# Side-chain replacements in a minibinder against a lipocalin-like protein

The target was a lipocalin-like domain-containing protein from an unclassified Mesorhizobium.

Target sequence: MSQLKTLLLGSWRMTSWVYEILETGEVLDALGQNPRGIISYSADDRMMVFVLRTDRSTPAALVPTSNEKIALYDSMFAYAGTYSVEHDRIVHHIDMSWNQSWEGTEQVRYLETDGRTLLYRSAPAQNPLDGKDCVHTVRFEKITSTSSH

Starting binder sequence: NLSELAYDLVWDFYREMKKGGPDNPPEALLPFFVEMYKEFKKALGGNKKELKKLKKMLFSLLKYMMRQFKFSPEEMEEVLKEFKKSIK

Structure prediction before any mutation:
Amino acid sequence: MSQLKTLLLGSWRMTSWVYEILETGEVLDALGQNPRGIISYSADDRMMVFVLRTDRSTPAALVPTSNEKIALYDSMFAYAGTYSVEHDRIVHHIDMSWNQSWEGTEQVRYLETDGRTLLYRSAPAQNPLDGKDCVHTVRFEKITSTSSH
Amino acid sequence: NLSELAYDLVWDFYREMKKGGPDNPPEALLPFFVEMYKEFKKALGGNKKELKKLKKMLFSLLKYMMRQFKFSPEEMEEVLKEFKKSIK
């Protein structure tokens, strides 16, 4: 087990998620301000991640309307899979996802951590809405039994 | 694809430069990008459309890296001018 993998084991609370437009340096929120998220890495080589926008509306009834379902789907993401660590890169091999199109895909992340804070950067990729190249930066803090609130 | 390879090389460069000292602008940044351009250009075999995409990508990555190393606006302008000249 690599030293980096040992530092990753456990659960992490997301503290920010932004993307930077490479051309201009403009930094934008990816899922609104202060998204709520947890990512977990287990010794059995499994990972899972669950992220929500903070401004999600509660449906008026137990069963959401069609428009409420769309809004709820668009304001989150969640997936699980296996992970592998190589140097300072981590690859998520997705086998369960809220978006079925992500199953069977891989997500590469470039990471920095000291075991208490975790920073992810994505590879440059085009934003599907405007075609601009961007890098996503996601920050986490380790969840401990005394600070897991 | 070339953007993923470029980012891997840039990330390795970033990590090595951060190990070597403070957040001062590294003198090696511009030569590193010029060399990357030359090697990737050889791989493209004269395809004009792909060459234009390569240049755009490398300019964007260079700007991004200069921001990570906290280059001043004046330093950034100088480096971009020299990069543009070097890849004509």

All structures and effects on binding were predicted by computation, and none was measured experimentally.

## Helices 1 and 3 opposite target Tyr110 and Glu20

The starting design served as the first reference. The replacement W11H altered a helix 1 tryptophan that hydrogen-bonded to target Asp88 and lay against Tyr110, Glu112 and Arg121. It was predicted to be tolerated, with no gain, and was not kept. Histidine preserved the hydrogen bond and touched target Asp88 and Tyr110, suggesting that the full bulk of tryptophan was unnecessary.

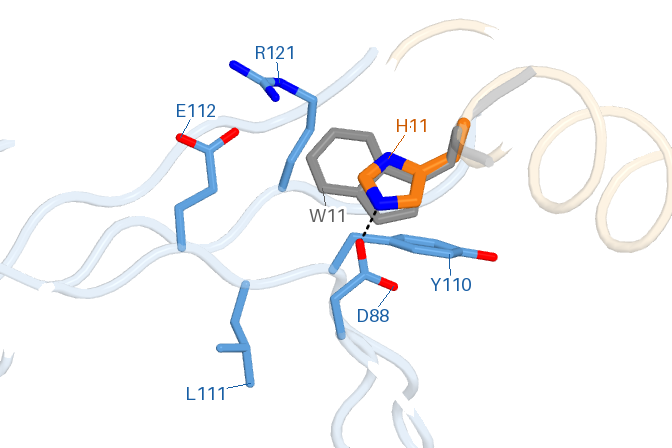
W11H, with the old side chain in gray, the new one in orange, and target Asp88, Tyr110, Leu111, Glu112 and Arg121 in blue. Here and below, any dashes link polar atoms that lie close in one sampled model; the description keeps to bonds found in a majority of the models.

In helix 3, Q68E changed a glutamine that only grazed target Glu20 and Arg121. The mutant scored below the reference and was dropped. No reliable pose was obtained, so repulsion between the new carboxylate and target Glu20 remained only a possible explanation.

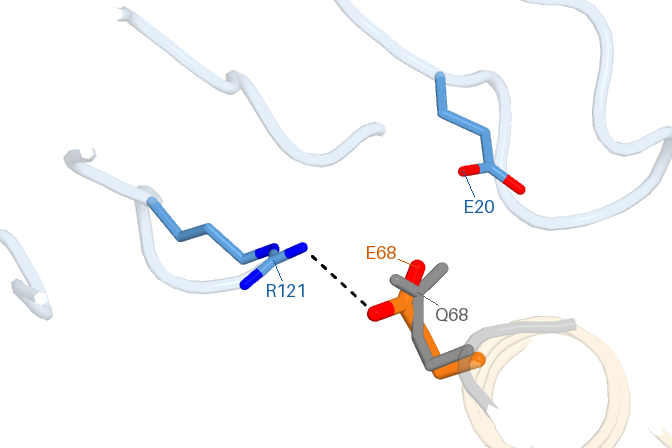
Q68E beside target Glu20 and Arg121.

L61W and R67N were made together in helix 3. Binder Leu61 had marginal contact with target Leu22 and Pro124, whereas binder Arg67 formed a salt bridge with target Glu20, hydrogen-bonded to the Leu22 backbone and rested on Gly25. The mutant was predicted to bind far worse and was discarded. It could not be placed on the target with confidence. Asparagine was probably unable to supply the reach and charge of arginine, although crowding by tryptophan could also have contributed.

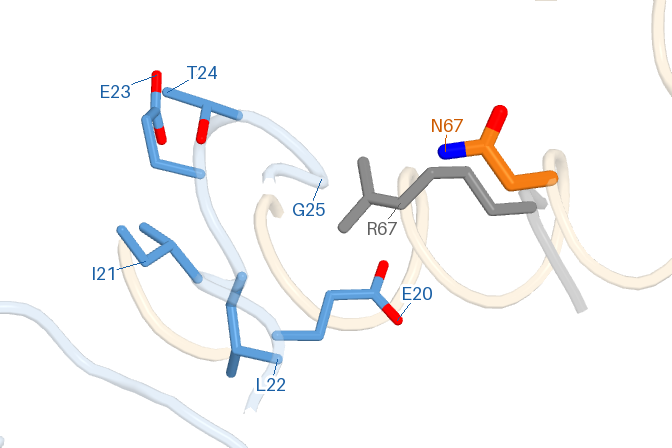
R67N near target Glu20 through Gly25, with the mutant superimposed on the reference pose.

D8N removed the charge from a helix 1 aspartate that formed a salt bridge with target Arg89 and both touched and hydrogen-bonded to Tyr110. The mutant came out level with the reference, which was retained. Asparagine kept only the hydrogen bond, implying that the salt bridge added little in this background.

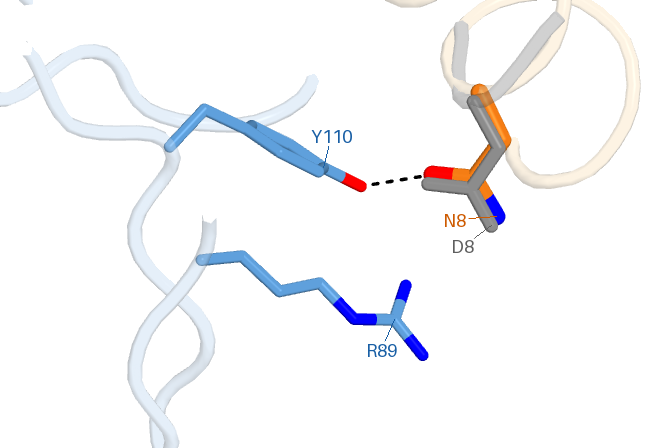
D8N with target Arg89 and Tyr110.

The next mutant combined W11F and S60L. Binder Trp11 contacted target Asp88, Tyr110, Glu112 and Arg121, while Ser60 in helix 3 touched target Leu22 and hydrogen-bonded to Glu23. The pair was predicted to be advantageous, and this mutant became the reference. Binder Phe11 lay against target Tyr110, and binder Leu60 against target Leu22, Glu23 and Asp133. Elsewhere, binder Lys18 gained a salt bridge with target Glu112, and binder Lys63 a hydrogen bond to the backbone of target Glu23. Nonpolar packing may have outweighed the hydrogen bonds given up, but neither replacement could be credited alone.

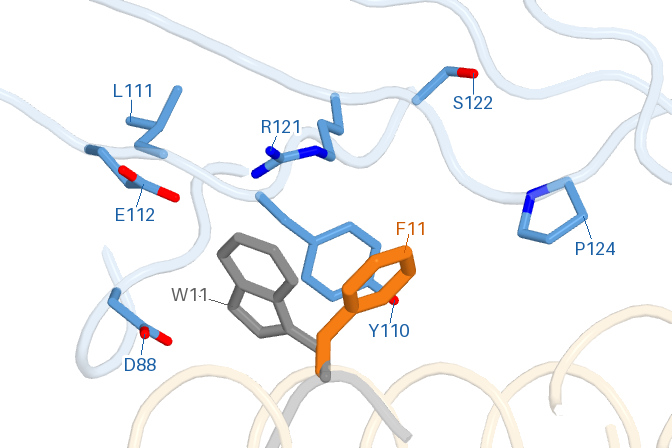
W11F among target residues including Asp88, Tyr110, Glu112 and Arg121.

## Helix 1 along target Glu112, Ala123 and Asp88

K18R exchanged the binder lysine now paired with target Glu112 for another basic residue. Predicted binding was essentially unchanged, and lysine was kept. Arginine made no persistent contact with the target, so this salt bridge probably contributed little, as is common for ion pairs exposed to water.

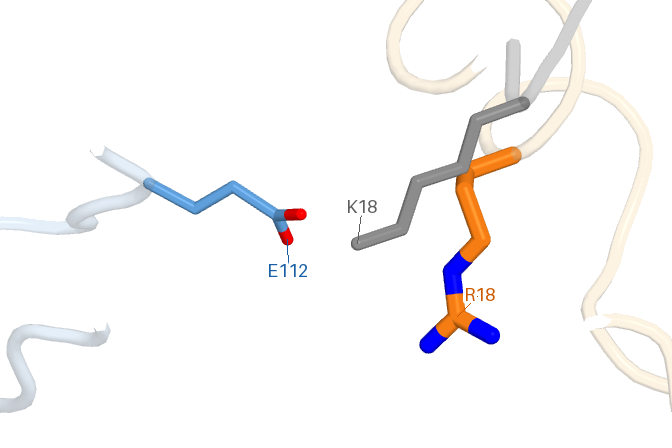
K18R and target Glu112.

Y7F removed the hydroxyl from binder Tyr7, which in the current reference rested on target Ala123 and Pro124. The mutant was a better predicted binder and was adopted as the reference. Phenylalanine kept those contacts and added target Tyr110 and Ser122, while binder Phe11 came to touch target Asp88. Without a polar group to accommodate, the ring probably settled more closely into this largely nonpolar patch.

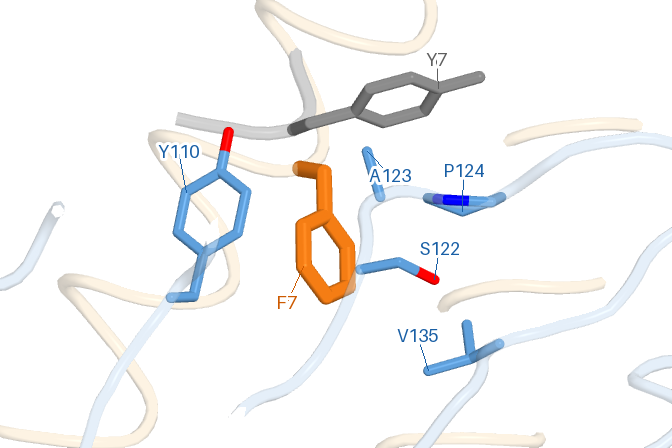
Y7F with target Tyr110, Ser122, Ala123, Pro124 and Val135.

E4Q neutralized a binder glutamate that only brushed target Tyr110 and Ala123. It came out ahead in the prediction and was carried forward. Glutamine packed against target Ala123, and target Arg89 gained a backbone hydrogen bond with binder Asp8 and a salt bridge with binder Asp12. Removing a charge beside uncharged target residues may have let the helix sit more favorably.

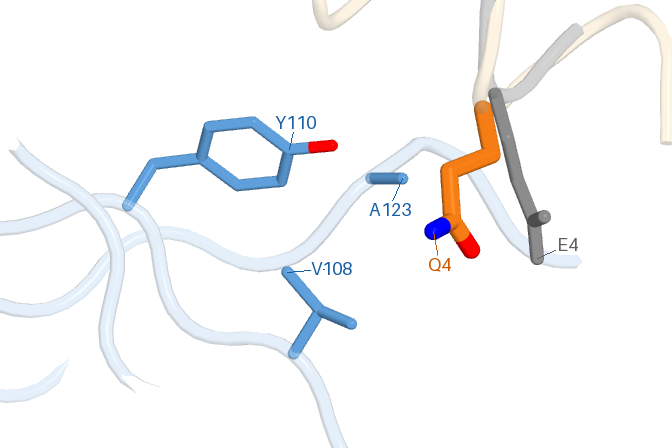
E4Q near target Val108, Tyr110 and Ala123.

R15L replaced a binder arginine that lay against target Asp88 and formed a salt bridge with it. The mutant was predicted to bind better and became the reference. Leucine touched target Asp88 and Glu112. Although those neighbors were acidic, packing against the carbon portions of their side chains was apparently worth more than an ion pair made by a flexible arginine.

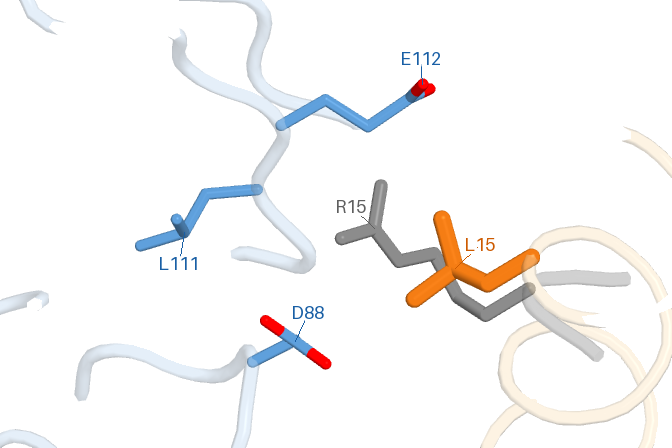
R15L with target Asp88, Leu111 and Glu112.

## The edge near target Asp133 and outlying binder positions

F59V shortened a helix 3 residue that had no lasting contact with the target. The replacement was predicted to be tolerated but was not adopted. Valine likewise stayed clear of the target, which probably explained the lack of effect.

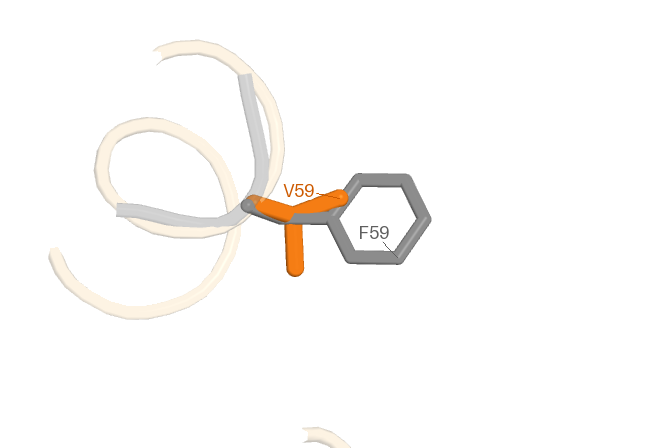
F59V, with no target residue near enough to be shown.

K56R altered a helix 3 lysine that formed a salt bridge with target Asp133. The mutant scored about the same as the reference, which stayed in place. Arginine made the same bridge, so either positive side chain appeared to serve.

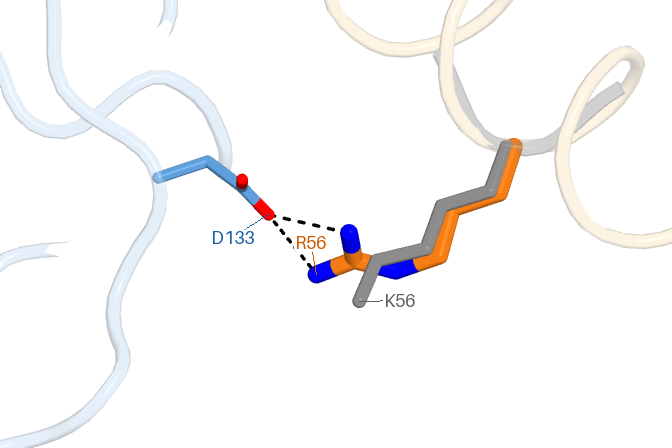
K56R and target Asp133.

M17Q put a polar amide in place of a helix 1 methionine that did not consistently touch the target. Predicted binding was neither better nor worse, and methionine was retained. Glutamine also found no partner on the target, consistent with a position outside the interface.

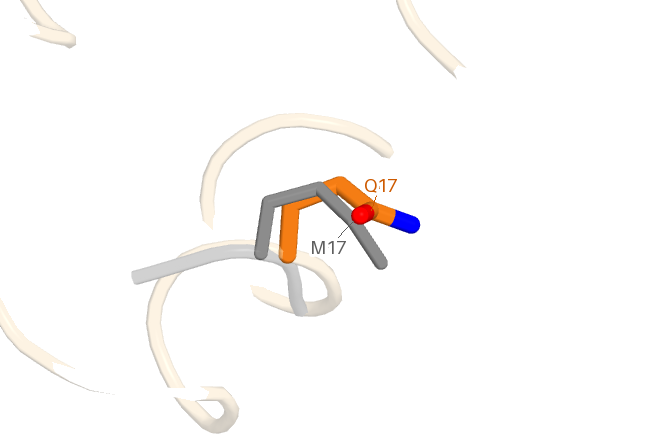
M17Q, with no target residue within drawing distance.

K84E reversed a charge in helix 4, where the lysine made no stable target contact. It was neutral in the prediction and was not carried forward. Glutamate made no such contact either, suggesting that this charge was too remote to matter.

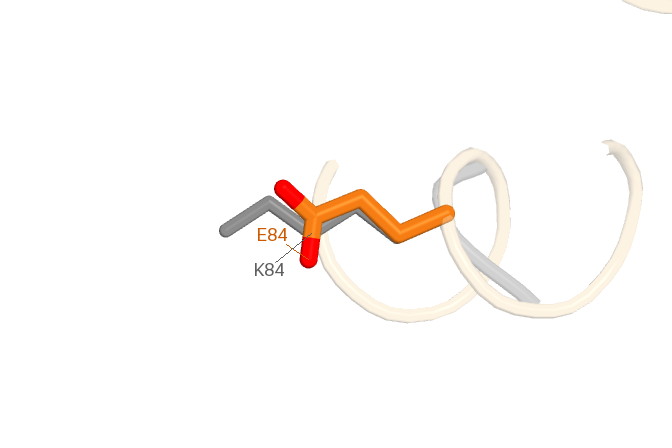
K84E, with no target residue close by.

## Helix 1 opposite target Val108, Tyr110 and Arg121

F11Q and Y14E together replaced aromatic residues with polar ones. Binder Phe11 had packed against target Tyr110 and Leu111, and binder Tyr14 had lain against target Arg121 and hydrogen-bonded to it. The mutant came out far behind in the prediction and was rejected. Binder Gln11 still touched target Tyr110, but binder Glu14 had no steady partner. Binder Ser3 lost its hydrogen bond to the target Pro124 backbone, and binder Leu15 lost contact with target Glu112. Binder Phe7 reached target Val135, while binder Asp12 approached the like-charged target Asp88. Loss of aromatic packing and added negative charge may have shifted the helix, though the effects of the replacements could not be separated.

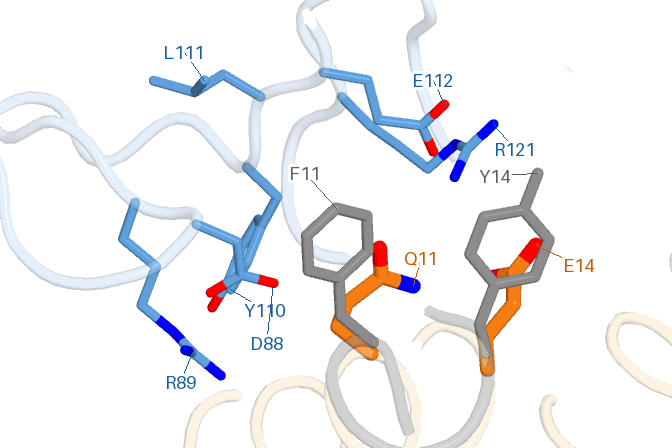
F11Q and Y14E with target Asp88, Arg89, Tyr110, Leu111, Glu112 and Arg121.

Q4W enlarged binder Gln4, which by then touched target Val108 and made a backbone hydrogen bond with target Tyr110. The mutant scored on a par with the reference and was not kept. Tryptophan covered target Val108 and Ala123, but binder Ser3 and Leu61 lost their contacts with target Pro124. These changes may have cancelled out, and the absence of a negative charge seemed to matter more here than size.

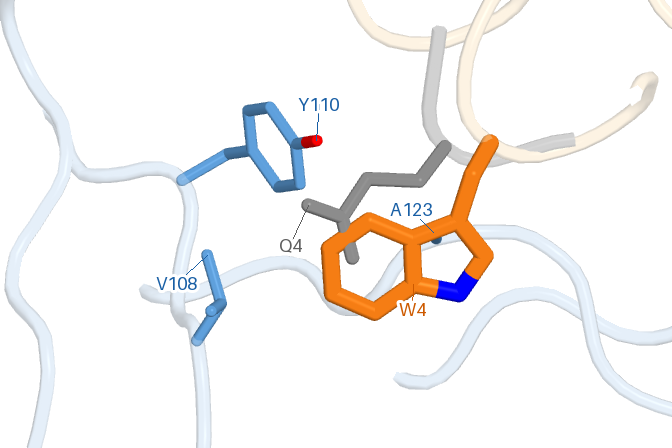
Q4W near target Val108, Tyr110 and Ala123.

Y14K changed only binder Tyr14, the packing and hydrogen-bonding partner of target Arg121. The mutant was a poorer predicted binder, so tyrosine stayed. Lysine formed a salt bridge with target Glu112 but brought its positive charge close to target Arg121. Binder Leu15 again lost target Glu112, and binder Phe7 again gained target Val135. The new ion pair apparently could not offset the repulsion and the missing tyrosine contacts.

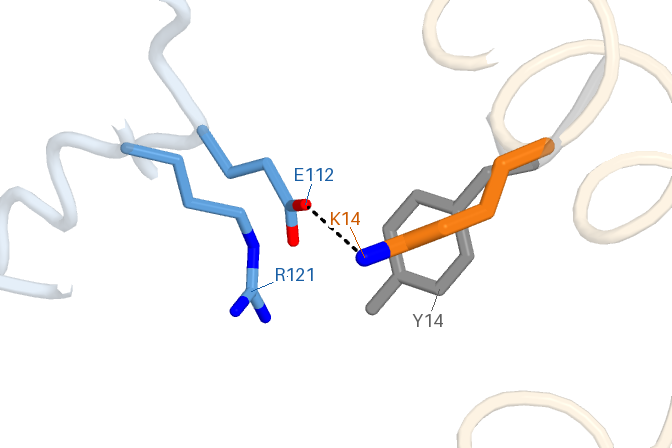
Y14K with target Glu112 and Arg121.

## The acidic patches around target Glu20 and Glu112

K63Y and Q68K were combined in helix 3. Binder Lys63 had formed a salt bridge with target Glu23 and hydrogen-bonded to its backbone, whereas binder Gln68 had only skimmed target Glu20 and Arg121. The pair was predicted to be severely damaging and was discarded. Binder Tyr63 merely rested on target Glu23, and binder Lys68 formed a salt bridge with target Glu20. In helix 1, Phe7 and Tyr14 lost their contacts with target Arg121. Either loss of the polar bonds to target Glu23 or disturbance of target Arg121 by the new lysine, or both, could have been responsible.

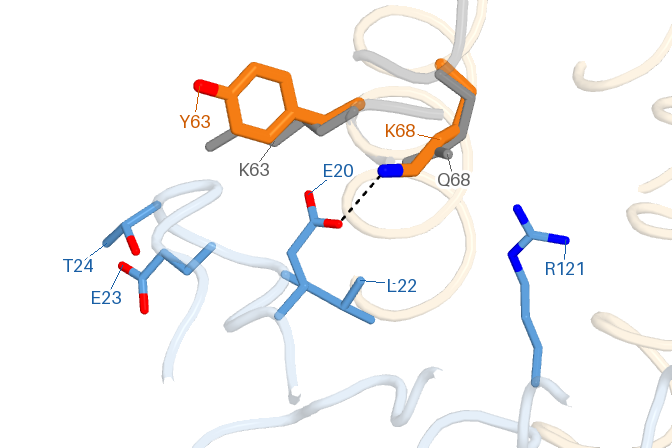
K63Y and Q68K with target Glu20, Leu22, Glu23, Thr24 and Arg121.

R67H replaced the binder arginine that spanned target Glu20, the Leu22 backbone and Gly25. The mutant scored far below the reference and was dropped. Histidine made only a hydrogen bond to target Glu20, and binder Lys63 lost its salt bridge with target Glu23. A shorter, mostly neutral side chain seemed unable to sustain this network, in agreement with the earlier mutant containing R67N.

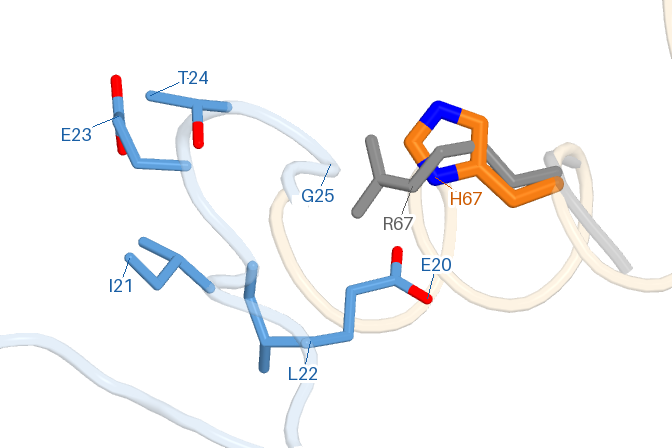
R67H beside target Glu20 through Gly25.

L15I changed the branching of the helix 1 leucine that touched target Asp88 and Glu112. It was predicted to be tolerated without benefit, and leucine was retained. Isoleucine contacted only target Glu112, while binder Phe11 took up contact with target Asp88, which may have compensated.

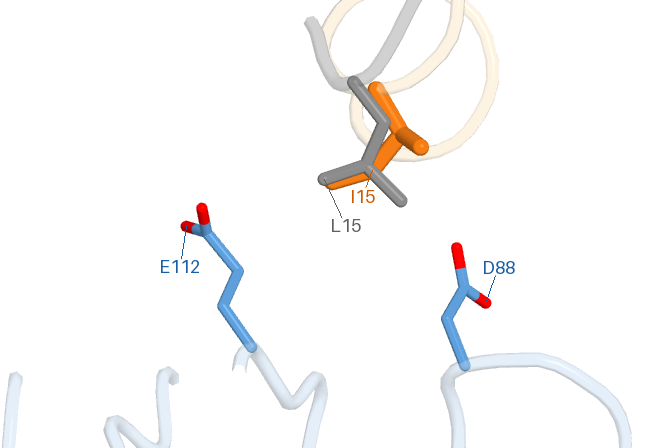
L15I with target Asp88 and Glu112.

## The whole interface

The best design carried E4Q, Y7F, W11F, R15L and S60L. It was predicted to bind far better than the starting design, and its interface was modelled with confidence.

Final binder sequence: NLSQLAFDLVFDFYLEMKKGGPDNPPEALLPFFVEMYKEFKKALGGNKKELKKLKKMLFLLLKYMMRQFKFSPEEMEEVLKEFKKSIK

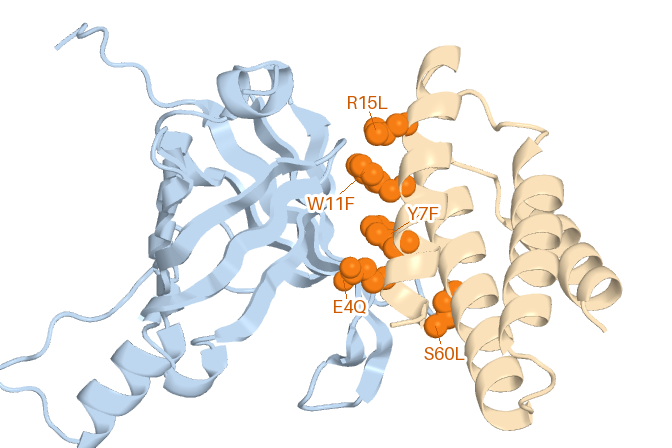
The final complex, with the target in pale blue, the binder in pale orange and side chains that differ from the start as orange spheres.

On helix 1, the predictions favored uncharged packing residues: phenylalanine at position 7 against target Tyr110 and Arg121 through Pro124, an aromatic ring at 11 against target Tyr110, tyrosine at 14 against target Arg121, and leucine or isoleucine at 15. Position 4 accepted glutamine or tryptophan, and glutamate was less favorable. Binder Asp8 and Asp12 paired with target Arg89, although asparagine at 8 had sufficed in the starting design.

On helix 3, they favored long, positive side chains facing target Glu20 and Glu23, most clearly arginine at 67 and probably lysine at 63. Binder Leu60, introduced only alongside W11F, and binder Tyr64, which was never varied, covered target Leu22. The replacements at binder positions 17, 18, 56, 59 and 84 made little difference.

The predictions argued against a shorter, neutral residue at 67, a charge at 14, glutamate at 68, and K63Y combined with Q68K. A new salt bridge was no assurance of better predicted binding, particularly when it came at the cost of aromatic contacts with target Arg121.